Engineer: The target is a YgaB-like family protein from Geobacillus: MAMEHAWTNVGDEALFLQQEMERCEEITRQLDELEREAPTAALREEVRQMKREVEAIRRAFLGQMAPGV

The starting design is an antibody Fv: VH: EVQLVESGGGLVQPGGSLRLSCAASGFTISLRFMNWVRQAPGKGLEWVGQIFHVGKYVTTHYAESVKGRFTISRDDSKNSLYLQMNSLKTEDTAVYYCARFKFVNYLFDYWGQGTTVTVSS VL: DIVMTQTPLSLSVTPGQPASISCKSSQSLSLFGGRTLLNWVLQKPGQSPQRLIYEASKRDSGVPDRFSGSGSGTDFTLKISRVEAEDVGVYYCMQIFLPPTFGQGTKLEIK

Predicted complex (target, then binder):
């Protein structure tokens, strides 16, 4: 994905994770709309698959932040 | 089955332009991050750029070596990815691959067979 | 940009023997909780690149279990426990942060 900062310290990693979380939220909003508008069941299922992939990334990032915080 | 087929390569003089195409099948191209990667003769792989565009969410990124000269676009009605290459230099000579990025795995999971661009006088 | 350095640049291996390829990154590729944004890619002679390993150690589907990846942070290794003739090609490590970058490649040959 897009990396806007180097991975040289804890602050840079936290910023990367926050940016990735925000990106996941934006993509999910667009996929929600596309799912509602999908003209075929095949496209709708493909959209749902992508939504599941984005949610898996979001959960992985949240899980890494939650147990230690 | 997922397939990526590049086309449009050829011989072009320095300073010229060329447009490459990548036809995608087996998936909807607008739902994936799509990339161009190139390989100069006898050399390793070099990433060229990436596009993702779903709804109002749009990102494009380019390698510094091609920024300002190359433009990635796509045509969702043809399920195809494009690379417009302008102001070509001899160092742009390479086989050009399109590649799909699977976001959940952070994985470049499918690659086309490539199309060859030769920039020579 | 993150620089990826592979060693050795070429390997000549007797069939049935192990092979090991090292990849080092100029910056850490690990996220919180141990996800590591490192792929291994194989390019067989005359073919396009193909996926092999993702997240440093996970084999993609269809990849034989004689291939294994390991490492974290900045140091990574690809091992082939018993090299076969079809393993010939160039192996690249690739980091996934933007811009993605590749190692120089390691050419594996059979003696």
């Amino acid at each position: 994905m897009a990396m806007e900062h180097a991975w040289t310290n804890v602050g840079d990693e936290a910023l990367f994770l926050q940016q990735e979380m925000e990106r996941c939220e934006e993509i999910t909003r667009q996929l929600d709309e596309l799912e509602r508008e999908a003209p075929t069941a095949a496209l709708r299922e493909e959209v749902r698959q992508m939504k599941r992939e984005v949610e898996a990334i979001r959960r992985a990032f949240l899980g890494q932040m939650a147990p230690g915080v | 089955e997922v397939q990526l087929v590049e086309s449009g390569g050829g011989l072009v003089q320095p300073g010229g332009s060329l447009r490459l195409s990548c036809a995608a099948s087996g998936f909807t191209i607008s739902l994936r991050f799509m990339n161009w990667v190139r390989q100069a003769p006898g050399k390793g792989l070099e990433w060229v750029g990436q596009i993702f565009h779903v709804g109002k969410y749009v990102t494009t990124h380019y390698a510094e070596s091609v920024k300002g000269r190359f433009t990635i676009s796509r045509d969702d009605s043809k399920n195809s990815l494009y690379l417009q290459m302008n102001s070509l230099k001899t160092e742009d000579t390479a086989v050009y691959y399109c590649a799909r990025f699977k976001f959940v795995n952070y994985l470049f999971d499918y690659w086309g067979q490539g199309t060859t661009v030769t920039v020579s006088s | 940009d993150i620089v990826m350095t592979q060693t050795p640049l070429s390997l000549s291996v007797t069939p049935g023997q192990p092979a090991s390829i090292s990849c080092k990154s100029s910056q850490s590729l690990s996220l919180f909780g141990g996800r590591t944004l490192l792929n291994w890619v194989l390019q067989k002679p005359g073919q396009s690149p193909q996926r092999l390993i993702y997240e440093a150690s996970k084999r993609d589907s269809g990849v034989p279990d004689r291939f294994s990846g390991s490492g974290s942070g900045t140091d990574f290794t690809l091992k082939i426990s018993r090299v076969e003739a079809e393993d010939v090609g160039v192996y690249y490590c690739m980091q996934i942060f933007l811009p993605p970058t590749f190692g120089q490649g390691t050419k594996l040959e059979i003696k």

How does it sit?

Analyst: It lies across the target's helices. Heavy Phe52 and Tyr57 meet target Ile27, heavy Phe103 rests against Cys24, Val54 and Ile57, and heavy Arg32 forms a salt bridge with Glu53. Light CDR1 reaches Glu13, Phe16 and Gln64. Antibody residues are always marked heavy or light and numbered sequentially along each chain; the others are the target's. Every verdict on binding comes from a predicted score for the interface, and the structures too are computed, not measured.

Engineer: What does heavy Val104→Ala + light Phe97→Tyr do?

Analyst: Heavy Val104 touches Glu53 and light Phe97 touches Phe16, each from its CDR3. The pair is inferior by the score. Both replacements keep those partners, so the contacts leave the decline unexplained.

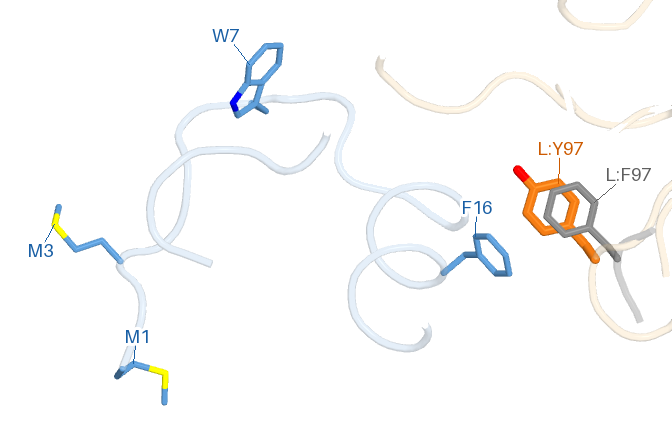
Light Phe97→Tyr near Trp7 and Phe16, with the old side chain gray, the new one orange and target residues blue. These views use one predicted model apiece and draw its polar contacts as dashes; the text follows the consensus of the predictions, so the two can differ.

Engineer: And light Arg35→Tyr + light Phe97→Tyr?

Analyst: Light Arg35, in CDR1, only grazes Ile57, Ala60 and Gln64, while light Phe97 meets Phe16. This step is computed to be favorable and becomes the parent sequence, on which further substitutions build. Light Tyr35 lies against Ile57, Phe61 and Gln64, with a backbone hydrogen bond to Gln64, and light Tyr97 adds Trp7. A ring probably suits the nonpolar Ile57 and Phe61 better than a charge, though neither substitution is isolated.

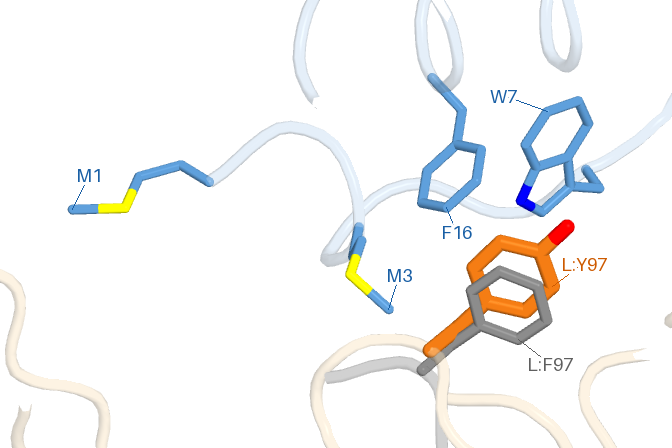
Light Phe97→Tyr beside target Met1, Met3, Trp7 and Phe16.

Engineer: What about light Phe32→Gly?

Analyst: That CDR1 residue contacts Val10, Glu13 and Ala66, with a backbone hydrogen bond to Glu13. Glycine is inferior by the score. It makes little contact, and neighboring backbone bonds to Gln64 disappear, perhaps because the loop becomes looser.

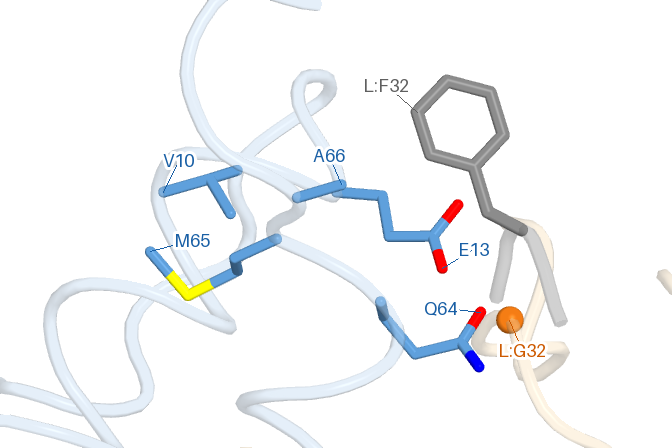
Light Phe32→Gly with target Val10, Glu13, Gln64 and Ala66.

Engineer: How does light Leu37→Phe fare?

Analyst: The leucine, also in CDR1, touches Phe16. By the score the substitution is superior, and it joins the parent sequence. The ring keeps Phe16 and reaches Phe61, plausibly bridging two aromatic side chains on the target.

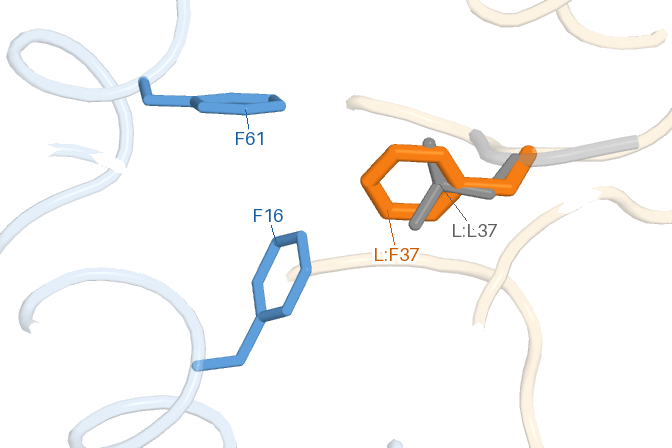
Light Leu37→Phe with target Phe16 and Phe61.

Engineer: Heavy Phe33→Ile + light Gly34→Leu?

Analyst: Heavy Phe33, in CDR1, rests on Arg23 and Ile27, and light Gly34 has a backbone bond to Gln64. The combination is computed to be unfavorable. Heavy Ile33 only skims Arg23, while light Leu34 trades its bond for contact with Ala60 and Phe61. Either loss could be responsible.

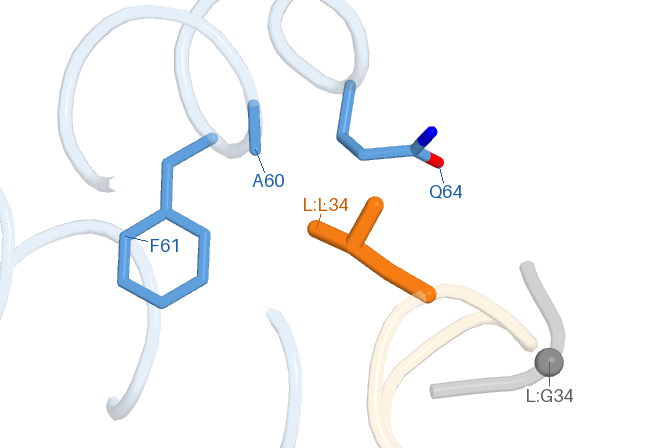
Light Gly34→Leu near target Ala60, Phe61 and Gln64, with the old binder laid onto the new pose.

Engineer: What happens with light Leu31→Tyr?

Analyst: This CDR1 leucine sits among Glu13, Phe16 and Gln64. Tyrosine is inferior by the score. It gains Trp7 but leaves Gln64, and the pose shifts, suggesting that the larger ring does not fit the existing arrangement.

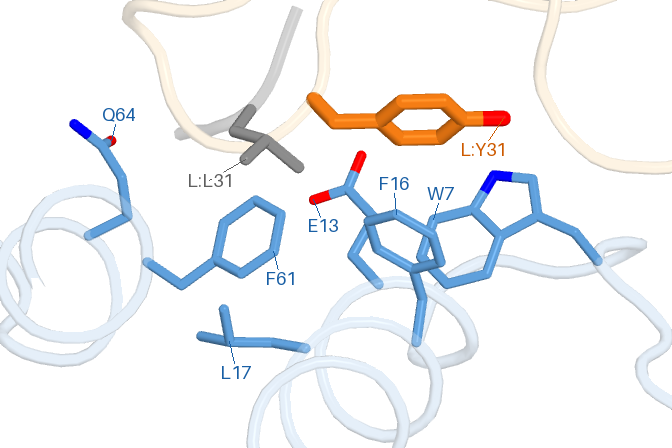
Light Leu31→Tyr among target Trp7, Glu13, Phe16 and Gln64.

Engineer: And heavy Phe33→Leu + light Ile96→Leu?

Analyst: Heavy Phe33 covers Arg23 and Ile27, whereas light Ile96, in CDR3, just brushes Trp7. This step is far inferior by the score. Heavy Leu33 scarcely reaches Arg23, and light Leu96 has no lasting contact. Both aliphatic replacements of heavy Phe33 lose Ile27, which suggests the ring's reach matters, although each comes with a second substitution.

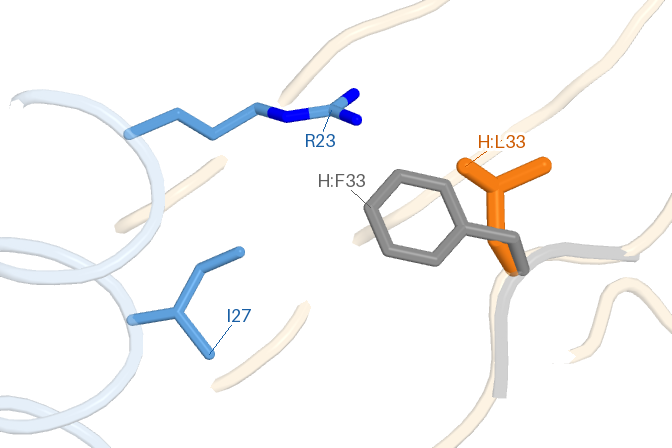
Heavy Phe33→Leu beside target Arg23 and Ile27.

Engineer: What about heavy Phe103→His + light Ile96→Leu?

Analyst: Heavy Phe103, in CDR3, nestles against Arg23, Cys24, Val54 and Ile57; light Ile96 grazes Trp7. The result is computed to be unfavorable. Histidine exchanges that packing for a hydrogen bond to Glu20, while the leucine still grazes Trp7. The polar bond probably cannot repay the lost hydrophobic contact, but the light substitution may contribute.

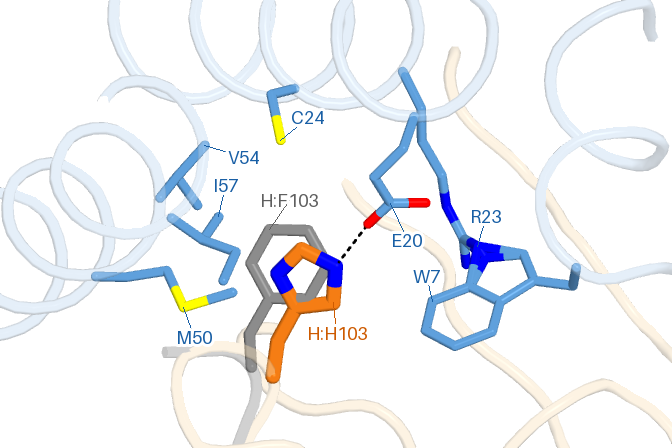
Heavy Phe103→His with target Glu20, Cys24, Val54 and Ile57.

Engineer: Heavy Gln50→Leu + heavy Thr59→Phe?

Analyst: These CDR2 residues have only glancing contact, with Trp7 and Met3 respectively. The pair is computed to be strongly unfavorable. No reliable pose emerges, so there are no contacts to explain why.

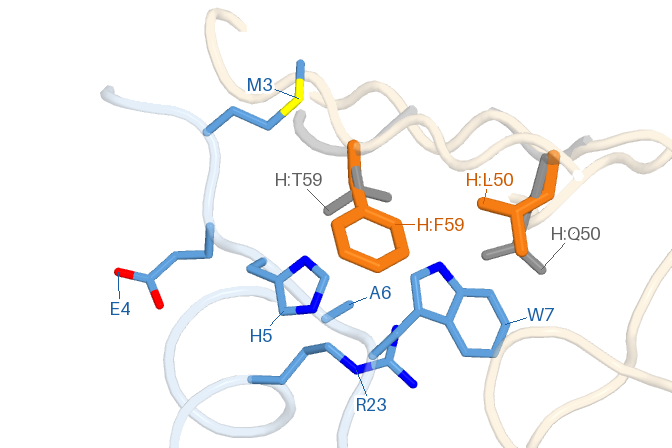
Heavy Gln50→Leu + heavy Thr59→Phe near target Met3 and Trp7, with the variant laid onto the earlier pose.

Engineer: How does heavy Gly55→Arg + light Phe32→Ser fare?

Analyst: Heavy Gly55, in CDR2, hardly reaches Gln30, and light Phe32 has its backbone bond to Glu13. This step is superior by the score, and both substitutions enter the parent sequence. The arginine lies along Gln30, Glu33 and Leu34, hydrogen bonds to Gln30 and forms a salt bridge with Glu37. The serine keeps the backbone bond and adds another hydrogen bond to Glu13. Each seems suited to its acidic surroundings, so the credit cannot be divided.

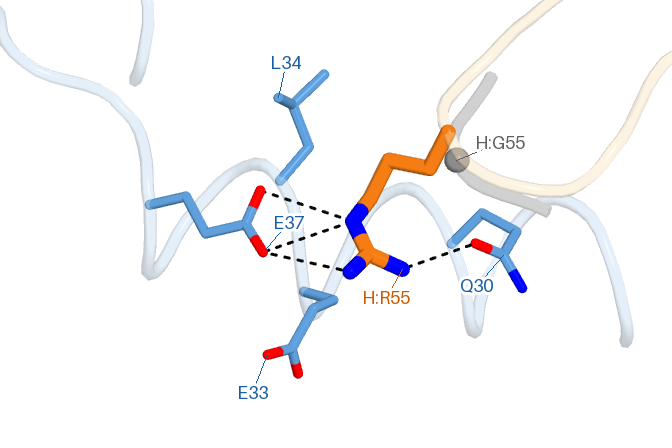
Heavy Gly55→Arg with target Gln30, Glu33, Leu34 and Glu37.

Engineer: And heavy Val58→Glu?

Analyst: This CDR2 valine has no persistent target contact. The score is essentially level, so the parent sequence stays. Glutamate only brushes Met1 and Ala2, probably too little to matter.

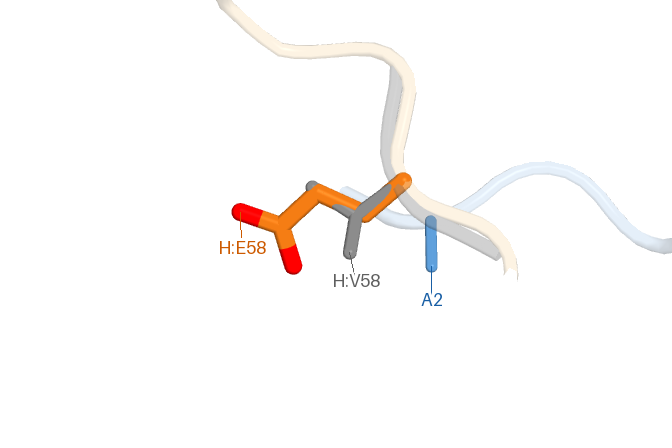
Heavy Val58→Glu near target Ala2.

Engineer: What does light Leu31→Tyr do in this parent sequence?

Analyst: Here the leucine touches Glu13 and Gln64. The substitution is far inferior by the score. Tyrosine contacts Glu13, Phe16, Leu17 and Phe61, but light Tyr35 loses Gln64 and light Phe37 loses Phe61. It apparently gains its contacts at its neighbors' expense.

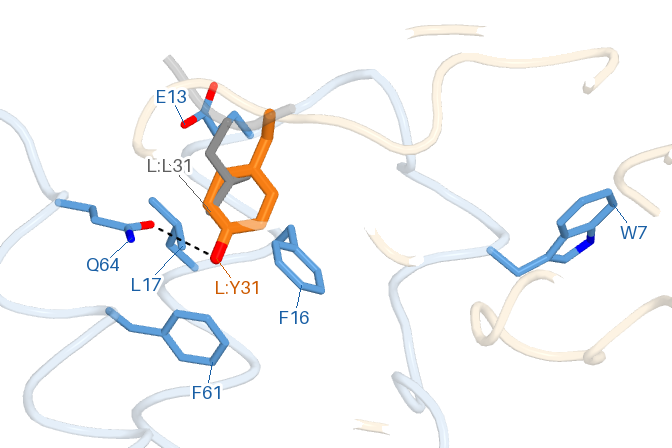
Light Leu31→Tyr among target Glu13, Phe16, Leu17 and Phe61.

Engineer: Heavy Phe52→Gly + light Tyr35→Ile?

Analyst: Heavy Phe52, in CDR2, leans on Ile27, and light Tyr35 on Ile57, Phe61 and Gln64. Together the substitutions are computed to be strongly unfavorable. Glycine holds no contact, and nearby heavy Arg55 loses Gln30. Isoleucine keeps Phe61 and Gln64 but swaps Ile57 for Ala60. Removing the heavy ring may unsettle its loop, though that effect is not isolated.

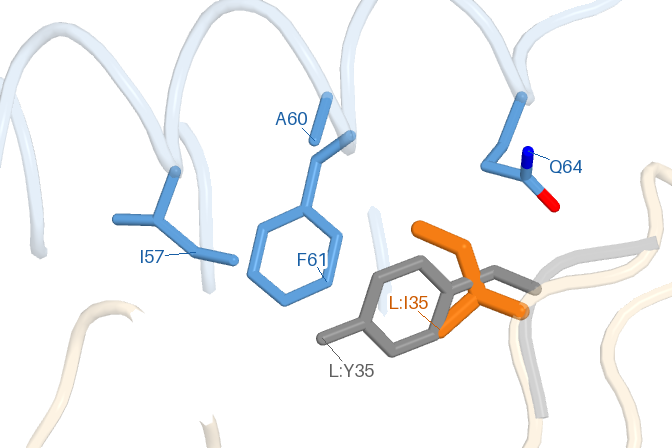
Light Tyr35→Ile with target Ile57, Ala60, Phe61 and Gln64.

Engineer: What about heavy Arg55→Gly + light Phe37→Leu?

Analyst: The arginine stretches from Gln30 to Glu37, and the phenylalanine links Phe16 with Phe61. Restoring the starting residues is inferior by the score. Glycine merely grazes Gln30 and leucine keeps only Phe16, so the missing salt bridge and reduced packing are both plausible causes.

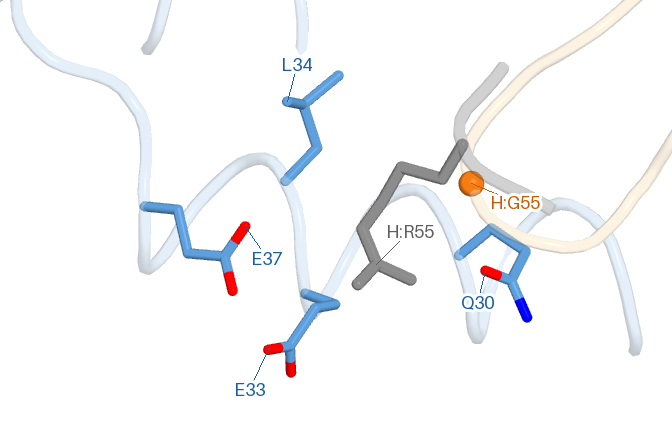
Heavy Arg55→Gly with target Gln30, Glu33, Leu34 and Glu37.

Engineer: And heavy Arg32→Tyr + light Gly33→Thr?

Analyst: Each sits in its chain's CDR1: heavy Arg32 pairs with Glu53, and light Gly33 skims Glu13 and Gln64. This step is computed to be unfavorable. Tyrosine gives up the salt bridge and meets Met50. Threonine hydrogen bonds to Gln64, but light Gly34 and Tyr35 lose their backbone bonds there. The new contacts seem to be worth less than those they replace.

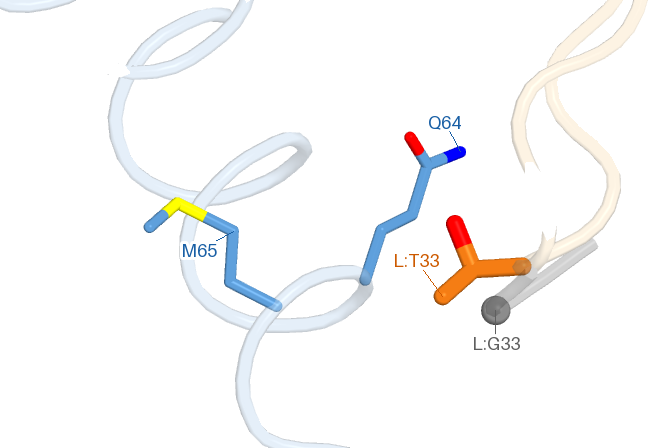
Light Gly33→Thr beside target Gln64 and Met65.

Engineer: Heavy Arg55→Gly + light Ser32→Gly?

Analyst: Heavy Arg55 bonds to Gln30 and Glu37, and light Ser32 to Glu13. By the score, the pair is far inferior. Both glycines make only faint contact, which likely costs polar anchors at two separate parts of the interface.

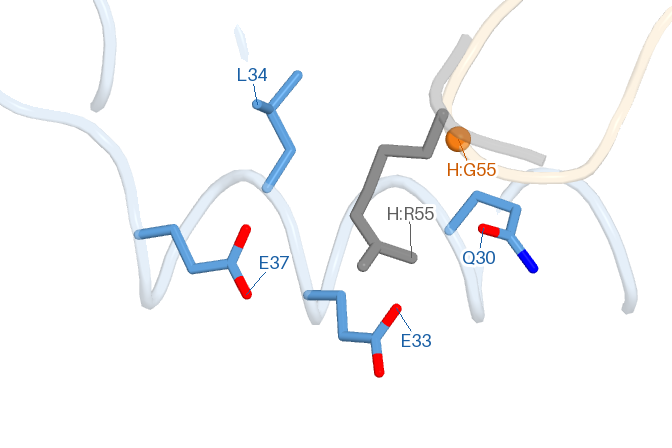
Heavy Arg55→Gly beside target Gln30, Glu33, Leu34 and Glu37.

Engineer: How about light Ser32→Phe + light Tyr35→Arg?

Analyst: The serine bonds to Glu13, and the tyrosine covers Ile57, Phe61 and Gln64. This return to starting residues is computed to be unfavorable. Phenylalanine touches Glu13 and Gln64 and keeps the backbone bond, but lacks serine's extra one. Arginine only brushes the surface. Lost packing on Ile57 and Phe61 is a likely contributor.

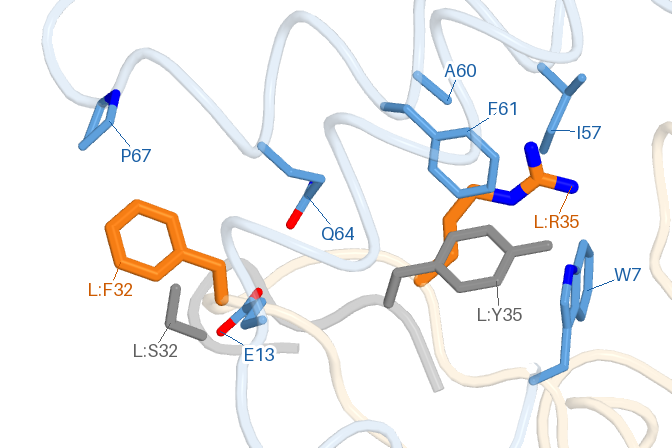
Light Ser32→Phe + light Tyr35→Arg with target Glu13, Ile57, Phe61 and Gln64.

Engineer: What does heavy Tyr106→Thr do?

Analyst: This CDR3 tyrosine hydrogen bonds to Glu20 and Arg23 while resting on Ile57 and Phe61. Threonine is inferior by the score. It retains only Ile57, presumably because it is too short to reach the polar partners despite having a hydroxyl.

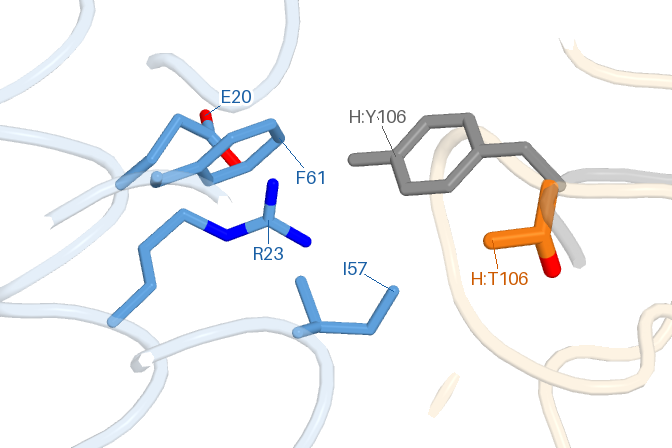
Heavy Tyr106→Thr with target Glu20, Arg23, Ile57 and Phe61.

Engineer: Which design is best overall?

Analyst: The one carrying heavy Gly55→Arg + light Phe32→Ser + light Arg35→Tyr + light Leu37→Phe + light Phe97→Tyr. It is far superior to the start by the score, and its interface is predicted with confidence. Its sequence is: VH: EVQLVESGGGLVQPGGSLRLSCAASGFTISLRFMNWVRQAPGKGLEWVGQIFHVRKYVTTHYAESVKGRFTISRDDSKNSLYLQMNSLKTEDTAVYYCARFKFVNYLFDYWGQGTTVTVSS VL: DIVMTQTPLSLSVTPGQPASISCKSSQSLSLSGGYTFLNWVLQKPGQSPQRLIYEASKRDSGVPDRFSGSGSGTDFTLKISRVEAEDVGVYYCMQIYLPPTFGQGTKLEIK

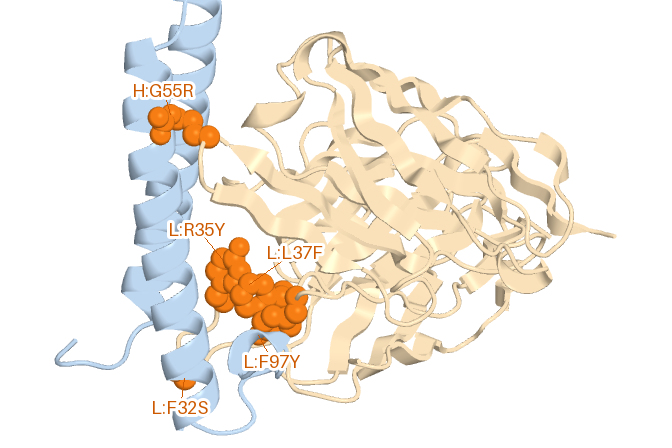
The whole final complex, with the target pale blue, the binder pale orange and side chains that differ from the start as orange spheres.

Engineer: What does this target want from a binder?

Analyst: The predictions favor aromatic side chains along its nonpolar helical surface: heavy Phe33, Phe52 and Tyr57 around Ile27, heavy Phe103 and Tyr106 at Ile57, and light Tyr35, Phe37 and Tyr97 across Phe61 and Phe16. Of these, single substitutions support light Phe37 and heavy Tyr106; the rest rely on paired changes or modelled contacts.

Around that surface they favor positive charges and hydrogen bond donors facing glutamates: heavy Arg55 at Glu37, heavy Arg32 at Glu53, heavy Thr28 at Glu46 and light Ser32 at Glu13. They also favor a light CDR1 that keeps its backbone bonds to Gln64.

They disfavor tyrosine at light 31 and glycine at light 32. With less certainty, because the substitutions come in pairs, they disfavor shrinking the other rings tested, enlarging light Gly33 or Gly34, and putting hydrophobic residues at heavy 50 and 59 together.